# Sequence changes in a nanobody designed against a DUF2508 protein

The target was the DUF2508 domain-containing protein from Anoxybacter fermentans.

Target sequence: MIVERFKDLVYEYWNSSSEETVRLREEIEDAKKDWICAQNYFQNVTDPDLIDHAIYMLEAAEAKYTYLLKQARNSMIR

Starting nanobody, numbered sequentially along the chain: QVQLQESGGGLVQAGGSLRLSCAASGSDGIIRGMGWYRQAPGKQREFVAISYDGLTNYAGSVKGRFTISRDNAKNTVYLQMNSLEPEDTAVYYCNVVDRGIRYWGQGTQVTVSA

Co-folded model of the target and the binder:
Amino acid sequence: MIVERFKDLVYEYWNSSSEETVRLREEIEDAKKDWICAQNYFQNVTDPDLIDHAIYMLEAAEAKYTYLLKQARNSMIR
Amino acid sequence: QVQLQESGGGLVQAGGSLRLSCAASGSDGIIRGMGWYRQAPGKQREFVAISYDGLTNYAGSVKGRFTISRDNAKNTVYLQMNSLEPEDTAVYYCNVVDRGIRYWGQGTQVTVSA
Repeated sequence: MIVERFKDLVYEYWNSSSEETVRLREEIEDAKKDWICAQNYFQNVTDPDLIDHAIYMLEAAEAKYTYLLKQARNSMIR
Repeated sequence: QVQLQESGGGLVQAGGSLRLSCAASGSDGIIRGMGWYRQAPGKQREFVAISYDGLTNYAGSVKGRFTISRDNAKNTVYLQMNSLEPEDTAVYYCNVVDRGIRYWGQGTQVTVSA
């Protein structure tokens, strides 16, 4: 009885591709927050010399978020 | 290679309005960032407004009077300029950033008479 209970717990824990999925979800959420932060920076920057910097930050944040979404989609297909 | 064509400049009395247009061609897709700068005689070129994927930013001197907008189907950005003042007199330049490369138009003259 106890041994079978441990087998079930180990099986759930070991079959958990969800550890990798959870980490990917957290990375996606963090990248989304960074992208929103870059959007707010762009809209509120007052020094015109920083407009280009704000655009580059937006593009980098979006690229990272898009990359992570592609990784999540590829993991779901497999 | 992005090519830019500005239009809509001219002479207007103070308090009047003008609408500038800038059409972009030669890009493989939708240009995400389009904006306007201006240069008065004897002064440095200064930022006016920018649109990036629907996000906007304006120079403090034009906030509330100028509105940037765009038509993505035409890769065209507009600058609606209301309540014009003589201090707005300048050559207005369209600006585009596409894949890290900045492109400039030839400029269109805006003259605001008292």

All structures and binding outcomes described here were computed, and none was checked by experiment.

Round 1. Changing binder Thr56 to Phe was neutral for predicted binding. Either side chain at this CDR2 position only grazed target Phe42 and Gln43, so the ring apparently found little surface to cover. The starting design remained the current lead.

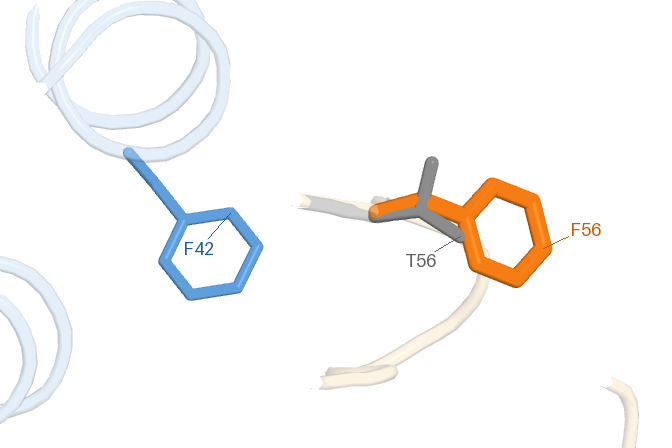
Binder Thr56 to Phe beside target Phe42, with the old side chain gray, the new one orange and the target blue. Each close-up shows one of several predicted models, with close polar atoms joined by dashes; the text follows the consensus of the predictions, so the two can differ.

Round 2. With binder Gly33 to Ile and Arg102 to Lys, predicted affinity rose. In CDR1, where glycine had made no lasting contact, Ile33 packed against target Ile55 and Glu59, while Lys102 in CDR3 kept the salt bridge to target Asp52. Binder Tyr52 traded packing on target Glu59 for hydrogen bonds to target Trp35 and Glu62, and binder Val97 reached target Ile55. Added nonpolar packing plausibly helped, although neither change was tested alone. Both were carried forward in the new lead.

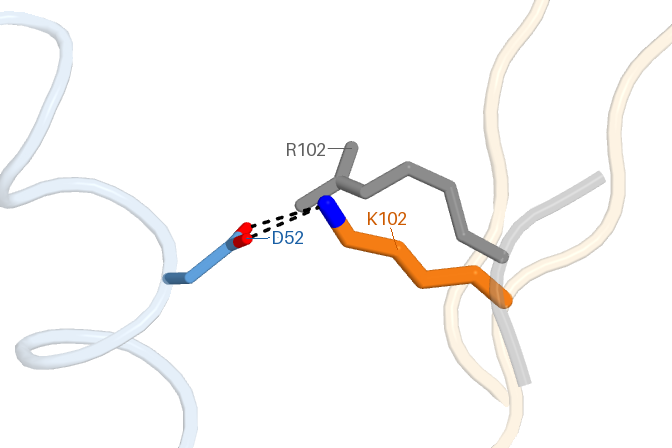
Binder Arg102 to Lys beside target Asp52.

Round 3. For binder Arg32 to Met and Asn57 to Arg, predicted binding was greatly weakened relative to the current lead. Met32 in CDR1 gave up the salt bridge to target Glu62 and lay against target Arg5. Arg57 in CDR2 kept the hydrogen bonds to the backbone of target Phe42, Gln43 and Val45, but binder framework residue Phe47 left target Pro48. The lost charge pair or the added bulk may have been responsible.

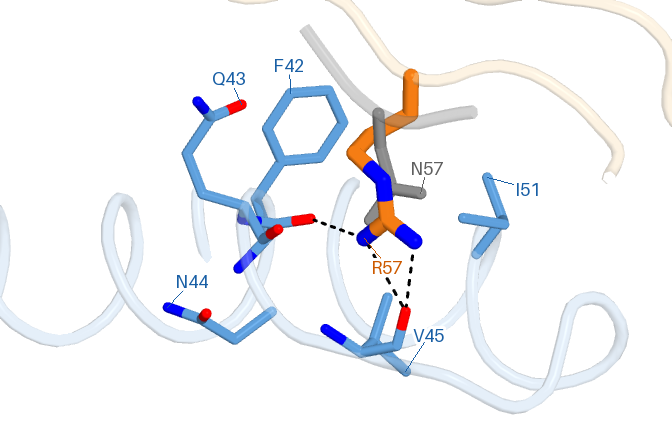
Binder Asn57 to Arg near target Phe42, Gln43 and Val45.

Round 4. With binder Leu55 to Ile, Asn57 to Asp and Val97 to Leu, the modelled complex seemed far more loosely bound. No reliable arrangement emerged, so the new contacts were unknown. Aspartate lacks the amide hydrogens of asparagine and would probably suit the target's backbone carbonyls poorly.

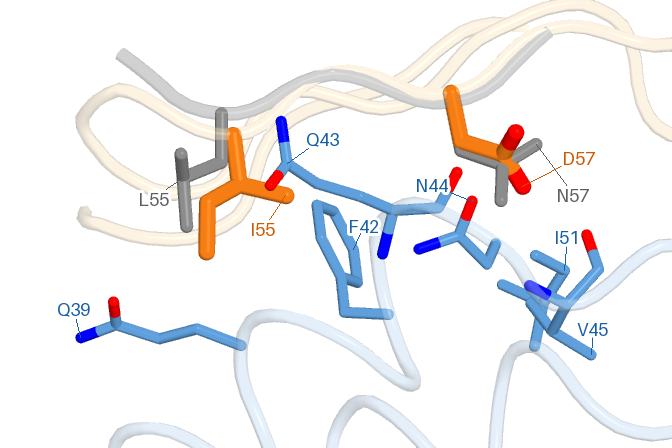
Binder Asn57 to Asp and Leu55 to Ile, overlaid on the earlier design's pose near target Gln39, Phe42 and Val45.

Round 5. The binder carrying Tyr52 to Ile and Asn57 to Thr was predicted to associate much less readily than the current lead. Thr57 retained the backbone hydrogen bonds, and Ile52 packed on target Phe42, Ile55 and Leu58 without tyrosine's polar contacts. Binder Ile50 and Val97 lost target Ile55, and binder Asp53 approached the similarly charged target Glu62, suggesting a poorer overall fit.

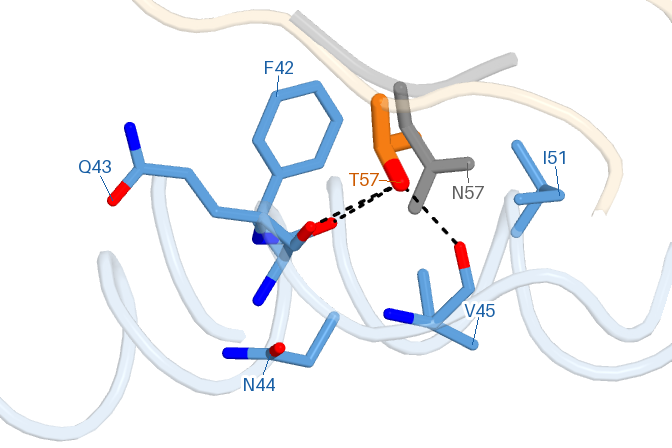
Binder Asn57 to Thr near target Phe42, Gln43 and Val45.

Round 6. Changing binder Ile33 to Tyr and Lys102 to Arg hurt predicted binding. Tyr33 kept target Ile55 but exchanged packing on target Glu59 for a hydrogen bond to target Asp52, with which Arg102 still formed a salt bridge. Binder Tyr52 switched its hydrogen bonding to target Glu59, and binder Ile50 lost target Ile55. The larger ring may have disturbed its neighbours.

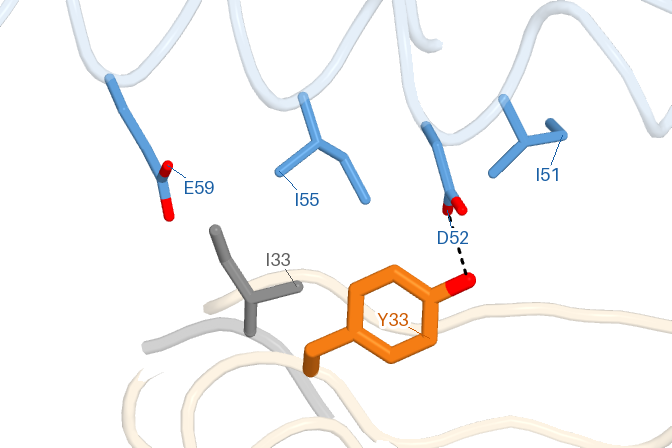
Binder Ile33 to Tyr among target Ile51, Asp52, Ile55 and Glu59.

Round 7. With binder Leu55 to Trp, predicted affinity fell. Leucine at this CDR2 position had covered target Gln39, Phe42 and Gln43, and tryptophan extended to target Trp35 and Leu58. However, binder Tyr52 lost its hydrogen bonds to target Trp35 and Glu62, and binder Ile33 lost target Glu59. The indole may have competed with Tyr52 for room, offsetting its wider reach.

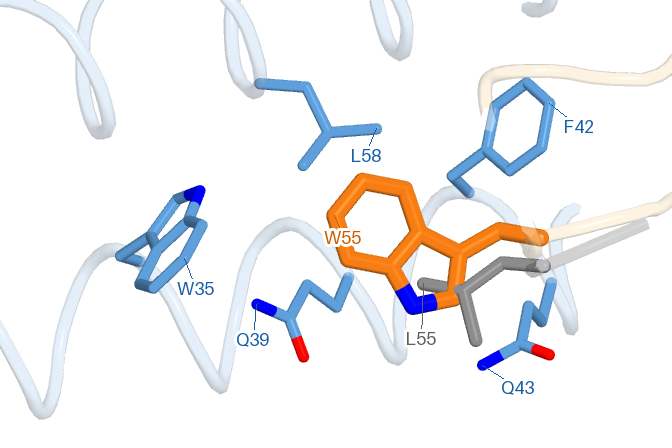
Binder Leu55 to Trp among target Trp35, Gln39, Phe42, Gln43 and Leu58.

Round 8. For binder Ile50 to Ser, Tyr52 to Leu and Asn57 to Leu, the prediction was much weaker binding. The binder could not be placed with confidence. In the current lead, Ile50 in CDR2 covered target Phe42, Ile51 and Ile55, a nonpolar patch probably ill suited to serine. Neither leucine side chain could replace the former hydrogen bonds.

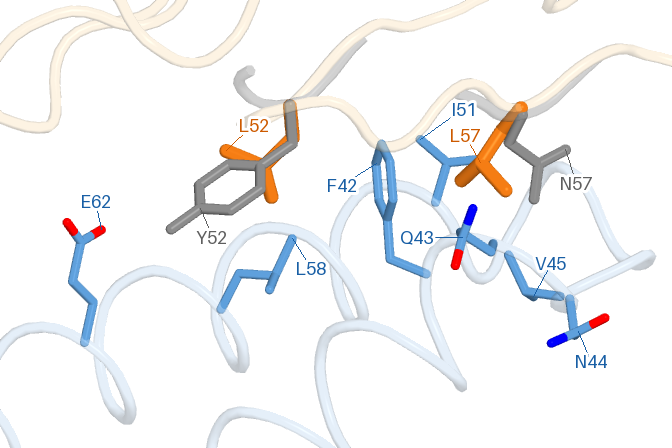
Binder Asn57 to Leu and Tyr52 to Leu, overlaid on the earlier design's pose near target Phe42, Val45, Leu58 and Glu62.

Round 9. With binder Leu55 to Phe, Thr56 to Asp and Lys102 to Glu, the computed complex seemed far looser. Its geometry was uncertain. One likely contributor was the charge reversal at binder position 102, which replaced the partner of target Asp52 with another acid.

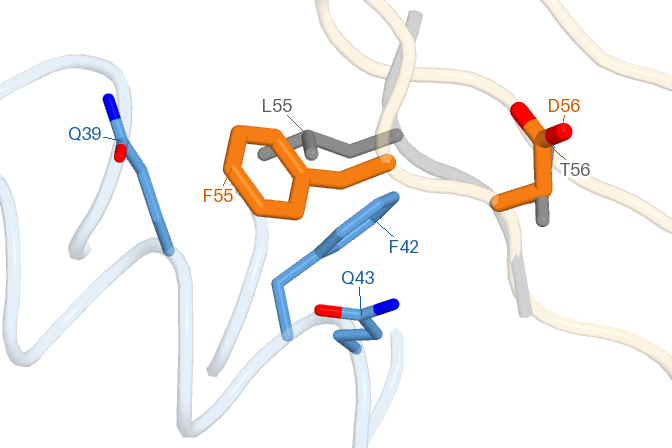
Binder Leu55 to Phe and Thr56 to Asp with target Gln39, Phe42 and Gln43.

Round 10. The binder carrying Ile33 to His and Arg99 to His was expected to associate less readily than the current lead. His33 kept isoleucine's packing partners, reached target Leu58 and hydrogen-bonded to target Glu59, which binder position 99 in CDR3 only brushed before and after. Binder Phe47 lost target Pro48, but the contacts did not clearly explain the decline.

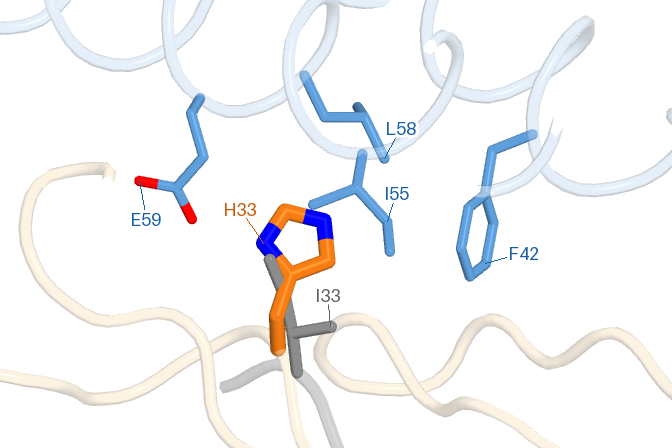
Binder Ile33 to His among target Phe42, Ile55, Leu58 and Glu59.

Round 11. Changing binder Arg32 to His, Ile33 to Tyr and Leu55 to Asp severely hurt predicted binding. No dependable structure was obtained. Mostly uncharged histidine was probably a poor partner for target Glu62, and aspartate would bring a charge where leucine had covered target Phe42.

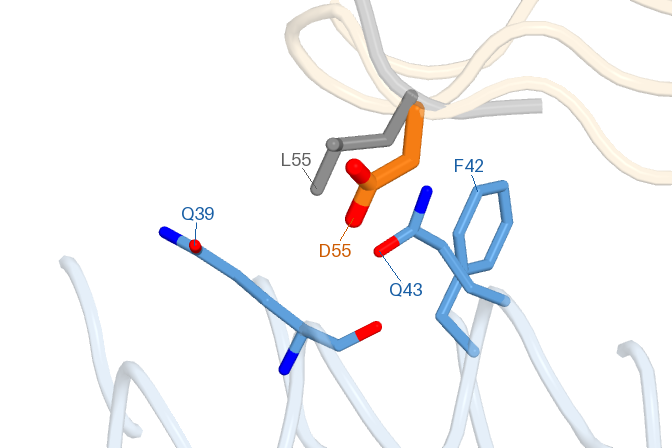
Binder Leu55 to Asp, overlaid on the earlier design's pose near target Gln39, Phe42 and Gln43.

Round 12. With binder Leu55 to Tyr and Asn57 to Ser, predicted affinity fell sharply. The binder's placement was unresolved. Serine may have been too short to reach the target backbone as asparagine had, though its effect could not be separated from that of the tyrosine.

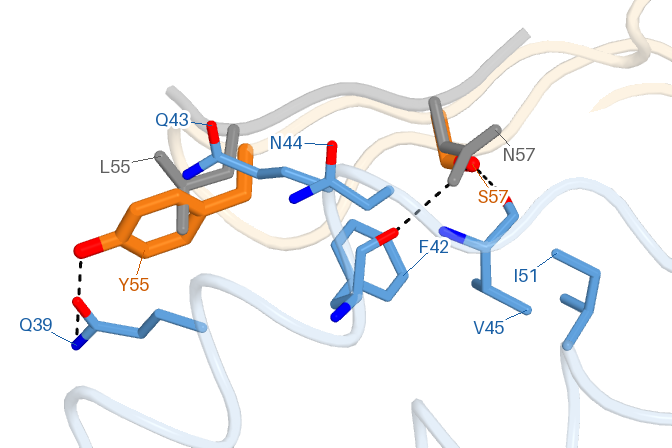
Binder Asn57 to Ser and Leu55 to Tyr with target Gln39, Phe42, Gln43 and Val45.

Round 13. For binder Arg32 to Ser, Asn57 to Leu and Gly100 to Lys, computed binding was greatly weakened. Ser32 reduced the salt bridge with target Glu62 to a hydrogen bond, and Leu57 rested on target Phe42 and Val45 without bonding to their backbone. Lys100 in CDR3 preserved glycine's main-chain hydrogen bond to target Glu59, so the other changes seemed the likelier causes.

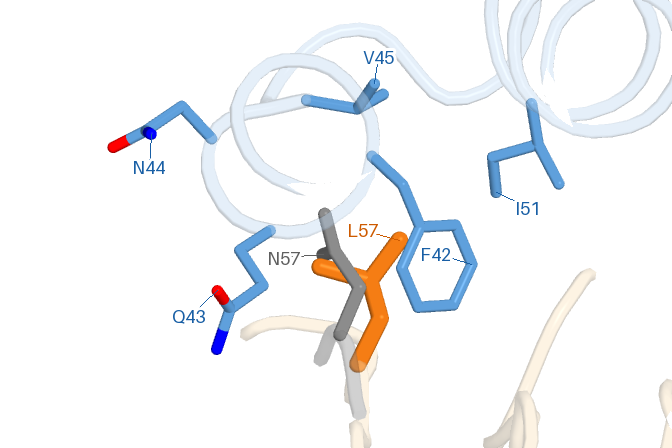
Binder Asn57 to Leu near target Phe42, Gln43 and Val45.

Round 14. With binder Tyr52 to Phe, the modelled complex seemed more tightly bound. Removing the hydroxyl ended the hydrogen bonds to target Trp35 and Glu62, but the ring kept target Phe42 and Leu58 and added target Ile55 and Glu59. Binder Ile33, Ile50 and Val97 ceded some packing on those added residues. A nonpolar ring apparently suited this largely hydrophobic helical surface better, and the variant became the current lead.

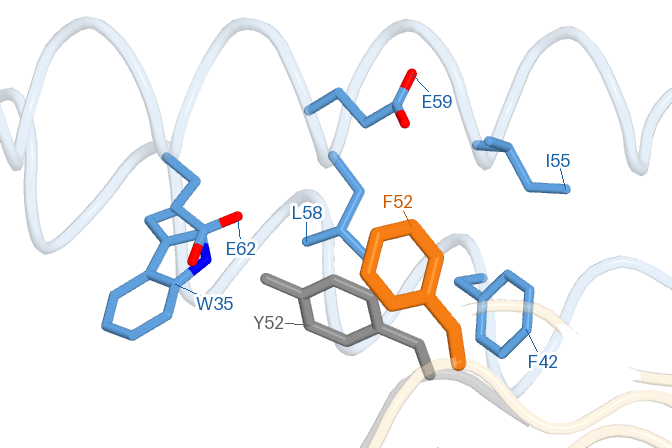
Binder Tyr52 to Phe among target Trp35, Phe42, Ile55, Leu58, Glu59 and Glu62.

Round 15. The binder carrying Ile50 to Phe, Phe52 to Gln and Leu55 to Thr was predicted to associate far less readily than the current lead. It found no convincing position on the target. All the replaced residues had packed around target Phe42, and adding bulk at one site and polarity at the others probably broke up that cluster.

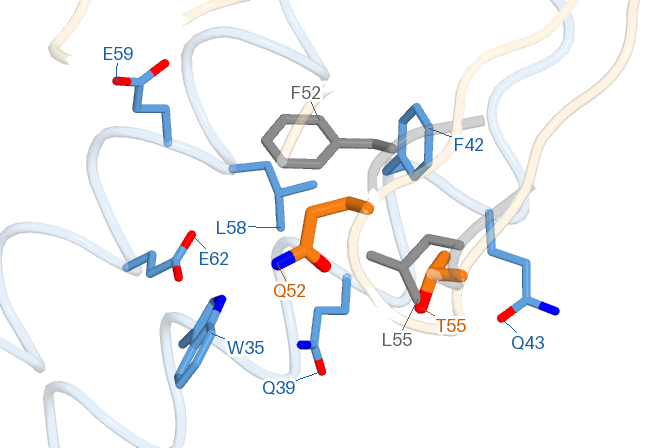
Binder Phe52 to Gln and Leu55 to Thr with target Trp35, Gln39, Phe42 and Leu58.

Round 16. Changing binder Arg32 to Lys, Leu55 to Asp and Thr56 to Ile greatly hurt predicted binding. Lys32 kept the salt bridge to target Glu62, and Ile56 stayed peripheral. Asp55 hydrogen-bonded to target Gln39 and Gln43, but placing a charge against target Phe42 may have cost more than those bonds returned. Binder Asp53 also neared the like charge of target Glu62, and binder Phe47 lost target Pro48.

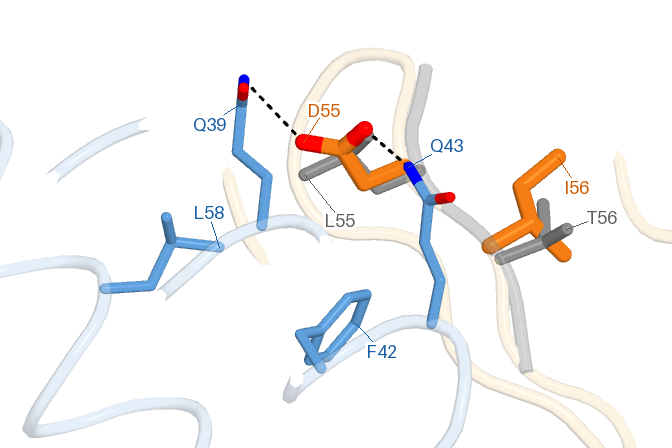
Binder Leu55 to Asp and Thr56 to Ile with target Gln39, Phe42, Gln43 and Leu58.

Round 17. With binder Leu55 to Trp, Thr56 to Leu and Val97 to Ile, predicted affinity rose. Trp55 kept leucine's partners, added target Trp35 and Leu58, and hydrogen-bonded to target Gln39. Leu56 remained marginal, and Ile97 in CDR3 just grazed target Ile55. Unlike in round 7, binder position 52 held phenylalanine, which may have accommodated the indole better, although the accompanying changes could also have contributed. All three were kept.

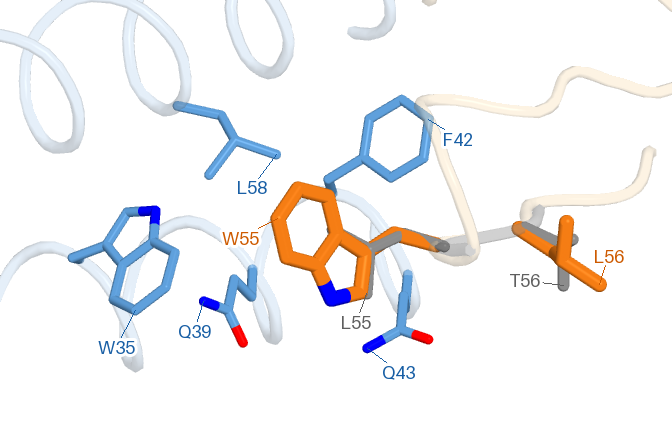
Binder Leu55 to Trp and Thr56 to Leu with target Trp35, Gln39, Phe42, Gln43 and Leu58.

The round 17 design was the best overall, with a confidently modelled interface and far better predicted binding than the starting nanobody. It carried Gly33 to Ile, Tyr52 to Phe, Leu55 to Trp, Thr56 to Leu, Val97 to Ile and Arg102 to Lys.

Final sequence: QVQLQESGGGLVQAGGSLRLSCAASGSDGIIRIMGWYRQAPGKQREFVAISFDGWLNYAGSVKGRFTISRDNAKNTVYLQMNSLEPEDTAVYYCNVIDRGIKYWGQGTQVTVSA

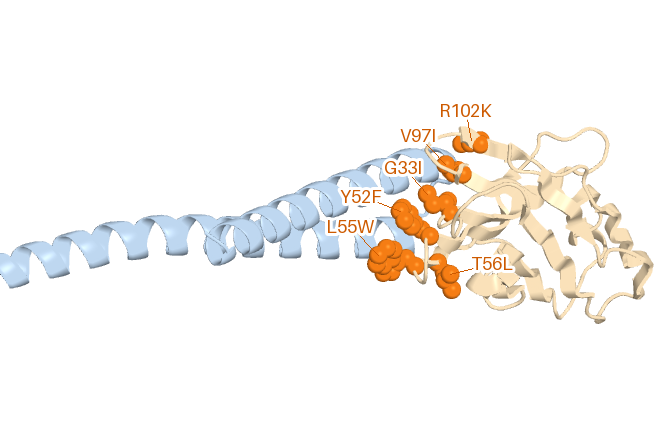
The whole final complex, with the target pale blue, the binder pale orange and the side chains that differ from the start as orange spheres.

The predictions favored a binder that covered target Phe42, Ile51, Ile55 and Leu58 with nonpolar side chains: isoleucine at binder positions 33 and 50, phenylalanine at 52, and leucine or, alongside Phe52, tryptophan at 55. Binder Phe47 extended this surface to target Pro48. Around it, they favored binder Asn57 bonding to the backbone of target Phe42 and Val45, and positive charges at binder positions 32 and 102 facing target Glu62 and Asp52, respectively.

Choices to avoid in the binder included any tested replacement of Asn57, loss of either positive charge, polar rings at 33, nonaromatic residues at 52, and small polar or acidic residues at 55, although each was seen only in combination with other changes. Tryptophan at 55 beside Tyr52 was also disfavored. Extra hydrogen bonds alone were a poor guide to predicted affinity.